The target was a TnsA endonuclease N-terminal domain-containing protein from Actinomycetota: MSSTWFAHPVERGIERIFDEHGIERQYEPHTFVLERLSDGTVHEAFTPDFFLPDLGLYVECTVMRQAVATRKRRKARKAQKLGVNVEVLFRADIERLASHWRLRRLEHAARARPPSRRGAPSVRGMHA

The starting binder was a nanobody: QVQLQESGGGLVQAGDSLRLSCTTSGSISSFVAVGWFRQAPGEEREFGASIYSGGTTYYADSVKGRFTISRDNAKNTVYLQMNSLKAEDTAVYYCAALSPGYYYPDNFFNYWGQGTQVTVSS

Here is the predicted structure of the unmutated complex.
Amino acid sequence: MSSTWFAHPVERGIERIFDEHGIERQYEPHTFVLERLSDGTVHEAFTPDFFLPDLGLYVECTVMRQAVATRKRRKARKAQKLGVNVEVLFRADIERLASHWRLRRLEHAARARPPSRRGAPSVRGMHA
Amino acid sequence: QVQLQESGGGLVQAGDSLRLSCTTSGSISSFVAVGWFRQAPGEEREFGASIYSGGTTYYADSVKGRFTISRDNAKNTVYLQMNSLKAEDTAVYYCAALSPGYYYPDNFFNYWGQGTQVTVSS
């Protein structure tokens, strides 16, 4: 069953990009503590919108005004200093990321095949 | 009851290379990520490098280009190759793992080794 439940419209658009490029994703699967008070209480936490297991990447999506994007980037920078591979991305950035990953995957699959026998000619006239 | 055991630390001269190993008691593919942190005397623990279960690597700016993280899944071992070492790389190096479960731990990575000392003399 594809996502028939009501997700935020922006997130549905992003999920379609992932689907079109064959990218697995987990919606908000992980919350990271950014700061604790002296009594151990969590003061600030960060839950990126997606984790993409195949890319090893957390994605925080933004389509919001600059002030909201700035707060998201501040949280992401704190998480990055603690070792979290996370990016704050607009839709166009996600499209570029997805296209690049798809090409990399296709190249990897081509290398994993046994090479043709030595001396076999390239396909004649193959253009670029 | 995950156990992480670091090895390969020691005393080296500036410009030298050193390889650290981290062996896990379970399959390393069962973690979201395995990585290396370091802590110099009097400083906070600092992220160095990590490798995610899909093979993607991630580096702090201070070590990018000089350090390389890699893994051998059959040996349940993660390696940190450290090249062009500098005095400021002197620290205790900790292996750490991020499990897939709940990610509300005391630290981002919820399993830690005991650390191995790396000392770089000039």

Residues are numbered sequentially along each chain, without an antibody numbering scheme. The site comprised three stretches of the target: a loop and strand from P29 to R36, the segment from F51 to Y58, and a helix end and loop from Q80 to N85. At the start, the binder's CDR3 loop lay against the first stretch, and its CDR2 bridged the other two. V32 in CDR1 touched target F51, while framework residues F37 and F47 met target L82 and G83. All structures were computed, and each effect came from comparing modelled interfaces rather than from measurement. Each round was judged against the baseline, the best design up to that point.

Round 1 introduced P105L in CDR3 and was predicted to boost binding. The proline had made a backbone hydrogen bond to target R36. The leucine instead packed against target H30 and F32, and its backbone paired with those of T31 and V33. Proline lacks an amide hydrogen, so the mutation probably helped by allowing strand-like pairing as well as by adding a larger nonpolar side chain. P105L entered the baseline.

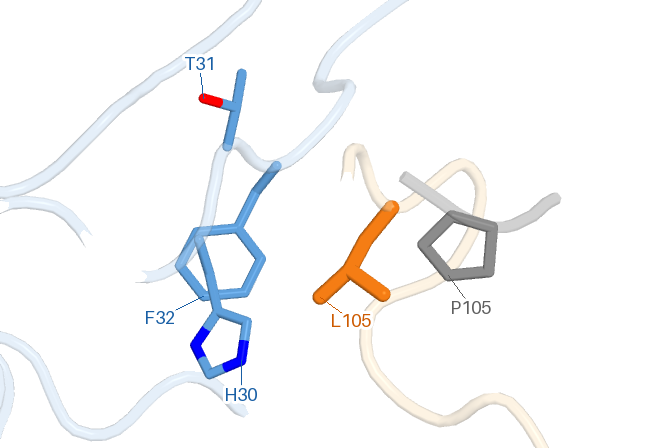
P105L beside target H30, T31 and F32, with the old binder laid onto the new pose, the old side chain gray, the new one orange and target residues blue. These views use one predicted model apiece and draw its polar contacts as dashes; the description keeps to bonds found in a majority of the models.

In round 2, Y52F in CDR2 was predicted to diminish binding greatly. The tyrosine had rested against target F51, G56 and N85 and hydrogen-bonded to the backbones of G83 and N85. With phenylalanine, the binder could not be placed reliably. The two residues differ only by a hydroxyl, which suggested that this group anchored the loop. Y52 stayed.

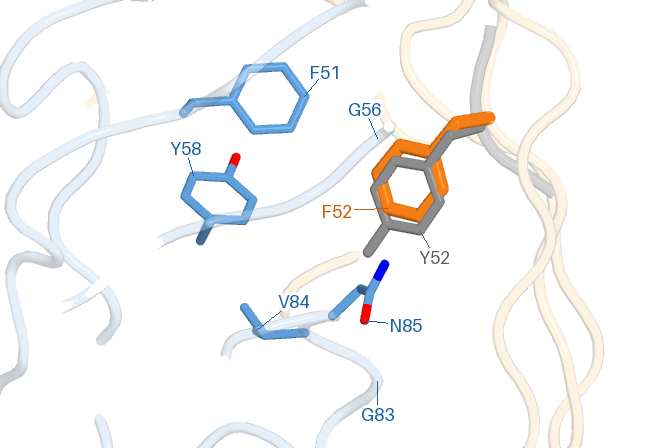
Y52F among target F51, G56, G83 and N85.

Round 3 tried Y52G, and this variant was predicted to bind far more weakly. Glycine removed both the hydroxyl and the ring that had packed against the target, and no dependable pose emerged. The result fitted an anchoring role for the tyrosine, which was retained.

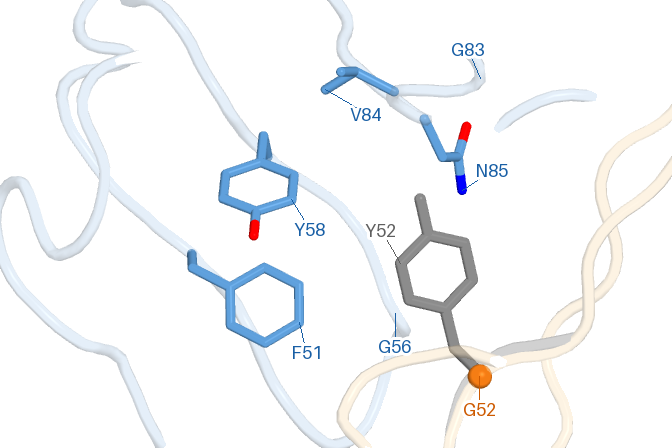
Y52G near target F51, G56, G83 and N85, with the variant laid onto the earlier design's pose.

G101R, in CDR3, followed in round 4 and was predicted to diminish binding. The glycine backbone had hydrogen-bonded to target H30, whereas arginine found no lasting contact. Glycine can adopt backbone angles that strain other residues, and the loop may have needed that freedom. The mutation was dropped.

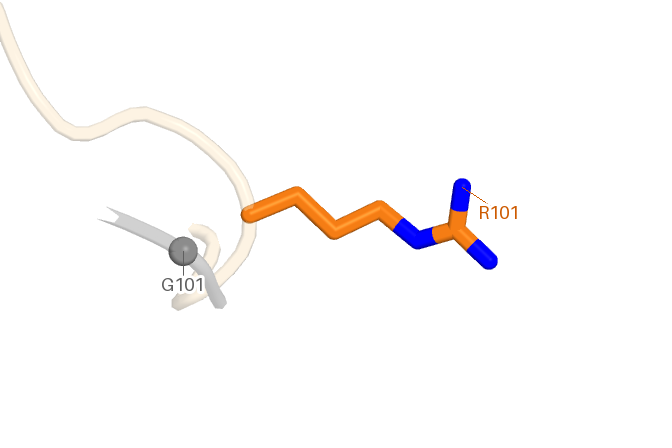
G101R, with no target residue close enough to be drawn.

Round 5 combined G55Y+Y104S, and the pair was predicted to diminish binding sharply. Position 55 in CDR2 made no persistent contact before or after. In CDR3, Y104 had packed against target T31, V33 and V42, but serine only grazed T31. Binder L105 also lost its packing on target H30 and F32, although binder Y102 and Y103 gained contacts nearby. Either a rearranged CDR3 or the new bulk in CDR2 could have been responsible, and neither mutation was kept.

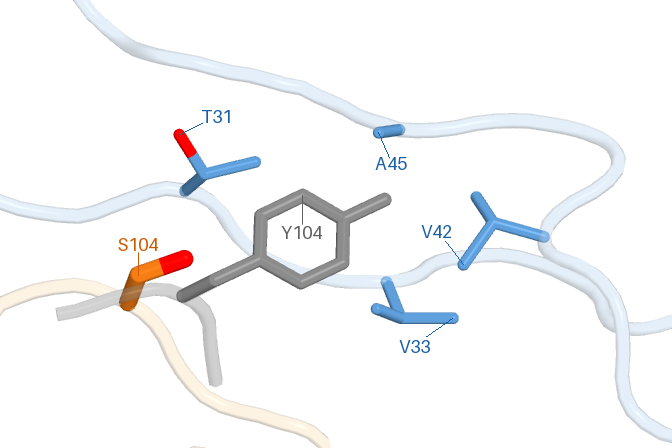
Y104S with target T31, V33, V42 and A45.

In round 6, Y102R left predicted binding essentially unchanged. Arginine preserved this CDR3 position's packing on target P29 and added hydrogen bonds to the backbones of Y27 and E28, while binder Y58 lost touch with target Q80. Hydrogen bonds at a surface replace bonds to water, which may explain the lack of net gain. The baseline stood.

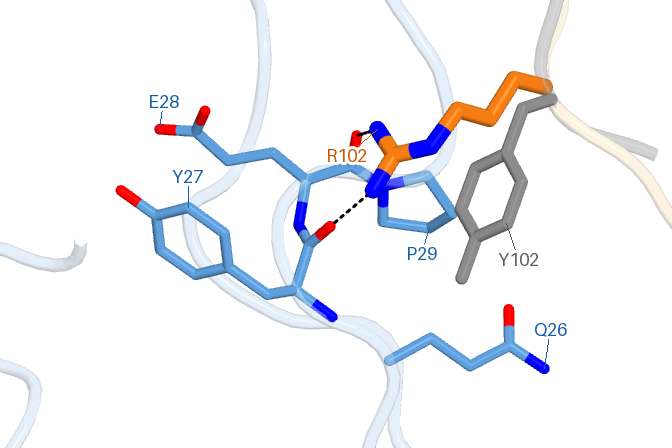
Y102R alongside target Q26, Y27, E28 and P29.

Round 7 made Y58F in the binder's CDR2, and the variant was predicted to bind more tightly. Both rings packed against target Q80, G83, V84 and N85, so the hydroxyl appeared dispensable, and removing it may have made the ring easier to bury. Farther away, binder Y102 gained a backbone hydrogen bond to target H30, and binder Y103 settled against target P29. Y58F was carried forward with P105L.

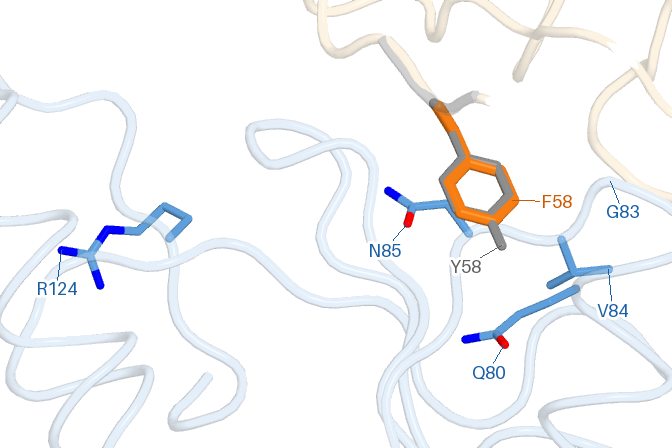
Binder Y58F against target Q80, G83, V84 and N85.

Y102E, in round 8, made little difference to predicted binding. Glutamate formed the same backbone hydrogen bond to target H30 as tyrosine had. With both charges now tolerated, the side chain at this position seemed to matter little. Y102 remained.

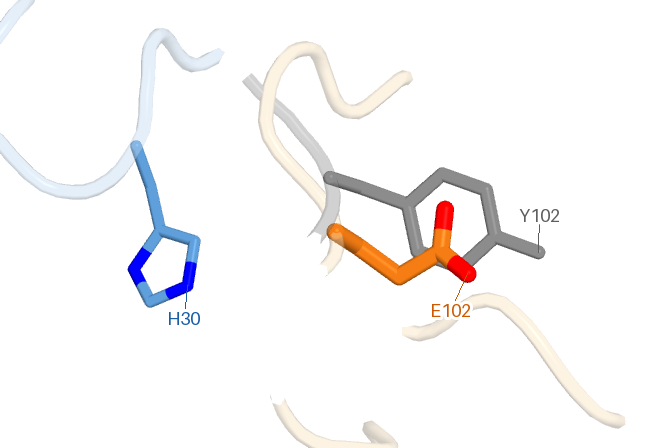
Y102E next to target H30.

Round 9 placed G54F in CDR2 and was predicted to diminish binding severely. Glycine had only brushed target P53. Phenylalanine reached target D54 and W101, while binder Y104 lost its packing on target V33. The added contacts did not explain so large a setback, though a bulky nonpolar ring may have fitted poorly in this loop beside an aspartate. It was discarded.

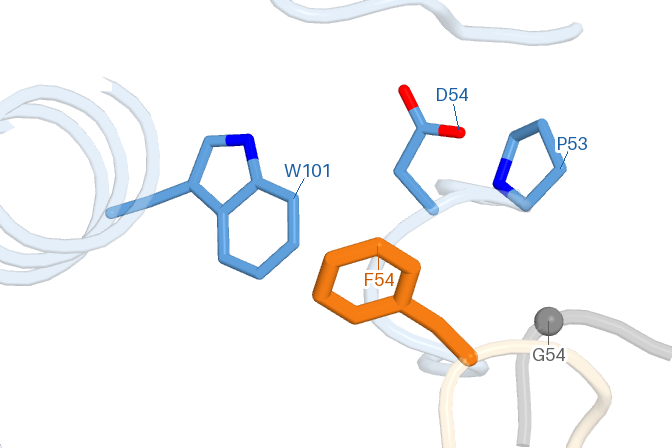
G54F with target P53, D54 and W101.

With T56A in round 10, the nanobody was predicted to bind more weakly. This CDR2 threonine had packed against target L55 and hydrogen-bonded to its backbone. Alanine, smaller and without a hydroxyl, made only glancing contact with target L55 and G56. The lost bond and packing were the likely cause, and T56 was kept.

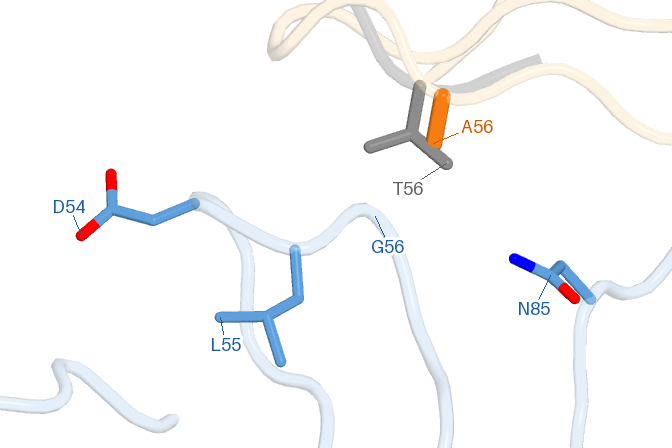
T56A near target D54, L55, G56 and N85.

Round 11 tested F58K, which was predicted to diminish binding greatly. The phenylalanine had covered target Q80, G83, V84 and N85, but the lysine variant yielded no trustworthy pose. A flexible, charged chain was presumably a poor substitute for a flat ring on this patch. F58 stayed in the baseline.

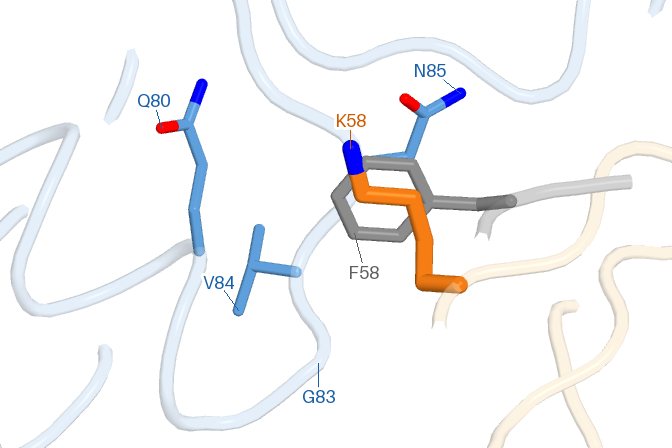
F58K with target Q80, G83, V84 and N85.

In round 12, the Y103K+Y104E variant was predicted to bind about as tightly as the baseline. Lysine kept the packing on target P29 but lost the backbone pairing with T31. Glutamate scarcely reached target T31, where tyrosine had packed on T31, V33 and V42, and binder Y102 and L105 lost backbone hydrogen bonds too. The contacts did not explain why these losses cost so little, but the result cautioned against blaming round 5 on the missing Y104 ring alone. The pair was not adopted.

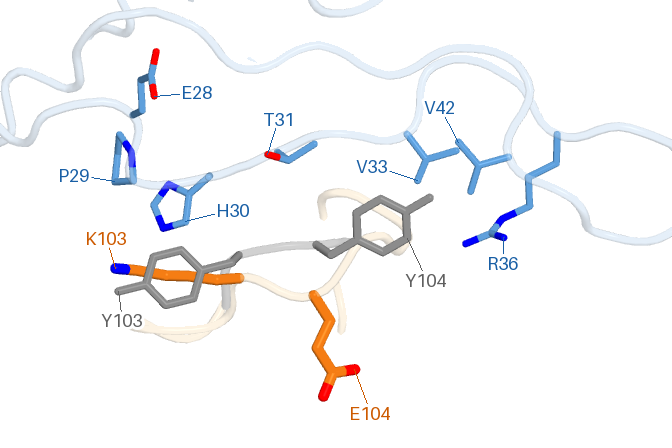
Y103K+Y104E beside target P29, H30, T31, V33 and V42.

Round 13 paired G54S+Y103K and was predicted to boost binding. Where glycine had merely skimmed target P53, serine packed against D54 and hydrogen-bonded to the backbone of G56. Lysine gave up the packing on target P29 but held the backbone pairing with T31. Elsewhere, binder F109 gained contact with target G83, and binder Y104 lost contact with target V33. A small polar residue plausibly suited position 54 better than phenylalanine had, although neither mutation was tested alone. Both joined the baseline.

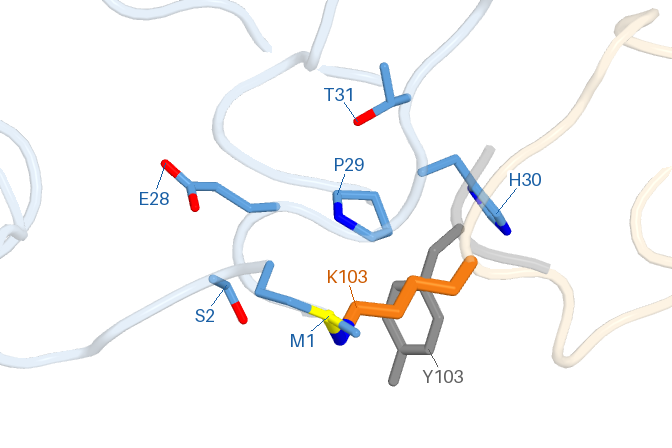
Y103K near target E28, P29, H30 and T31.

V32A+Y104N, in round 14, was predicted to diminish binding. Alanine no longer reached target F51 as valine had, and asparagine only grazed target T31, on which tyrosine had packed. Binder K103 and L105 both lost their backbone pairing with target T31, and L105 also slipped off target H30. The cost could have arisen in CDR1, CDR3 or both, and the baseline was unchanged.

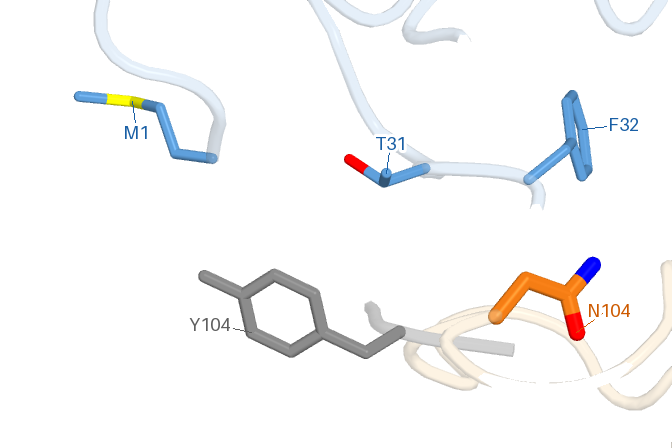
Y104N with target M1, T31 and F32.

Round 15 applied F58Y+K103Y, and the resulting design was predicted to bind more weakly. The tyrosine at binder position 58 touched the same residues as phenylalanine had. Y103 kept the backbone pairing with target T31 and added packing on H30. Binder G101 and Y104 regained contacts with target H30 and V33, respectively, while binder F109 lost target G83. The contacts gave no clear explanation, but the direction agreed with the preference for phenylalanine in round 7. F58 and K103 were retained.

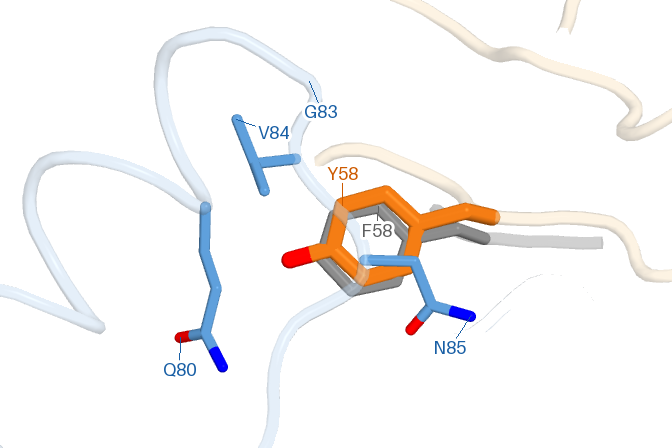
F58Y against target Q80, G83, V84 and N85.

In round 16, V32I had no appreciable effect on predicted binding. Isoleucine packed against target F51 just as valine had, so its extra carbon apparently added little to this CDR1 contact. V32 remained.

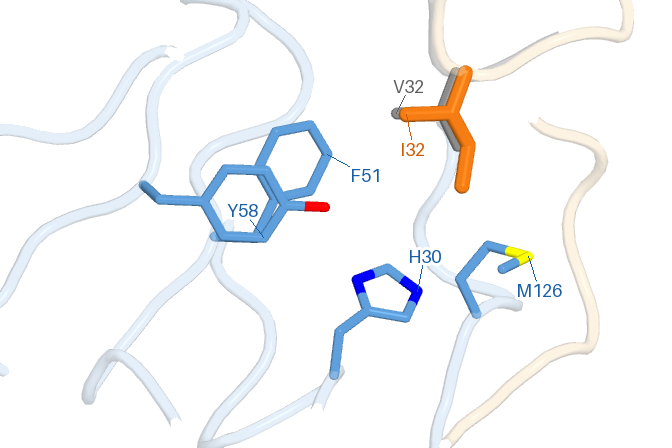
V32I among target H30, F51, Y58 and M126.

The best design overall was the baseline set in round 13, carrying G54S+Y58F+Y103K+P105L. Its interface was modelled with confidence, and it was predicted to bind far more tightly than the starting nanobody.

Its sequence was: QVQLQESGGGLVQAGDSLRLSCTTSGSISSFVAVGWFRQAPGEEREFGASIYSSGTTFYADSVKGRFTISRDNAKNTVYLQMNSLKAEDTAVYYCAALSPGYKYLDNFFNYWGQGTQVTVSS

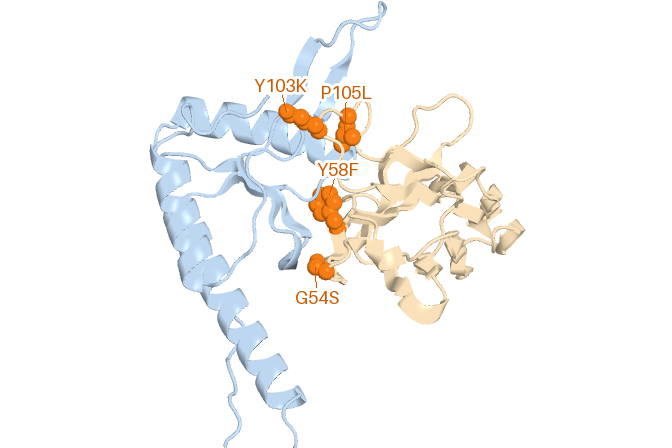
The whole final complex, with the target pale blue, the binder pale orange and the side chains that differ from the start as orange spheres.

Against this target, the predictions favored a closely specified CDR2. They called for tyrosine at binder position 52, bonded to the backbones of target G83 and N85, and threonine at 56, bonded to that of target L55. Binder position 58 did best with phenylalanine lying over target Q80 and G83 to N85, and position 54 with a small residue, serine having helped in combination with K103. In CDR3, they favored leucine at 105, packed on target H30 and F32, with the loop's backbone running along T31. Binder D106 formed a salt bridge with target R36, and binder F37, F47, F108 and F109 added aromatic packing, though none of these was varied.

Binder position 102 accepted either charge, and position 32 accepted valine or isoleucine. The predictions argued against removing the hydroxyl-bearing side chains at 52 and 56, and against placing a bulky ring at 54, lysine at 58 or arginine at 101. They also disfavored G55Y+Y104S and V32A+Y104N as pairs. Above all, they favored small or aromatic side chains whose hydroxyls met the target's backbone, flanked by well-fitted nonpolar packing.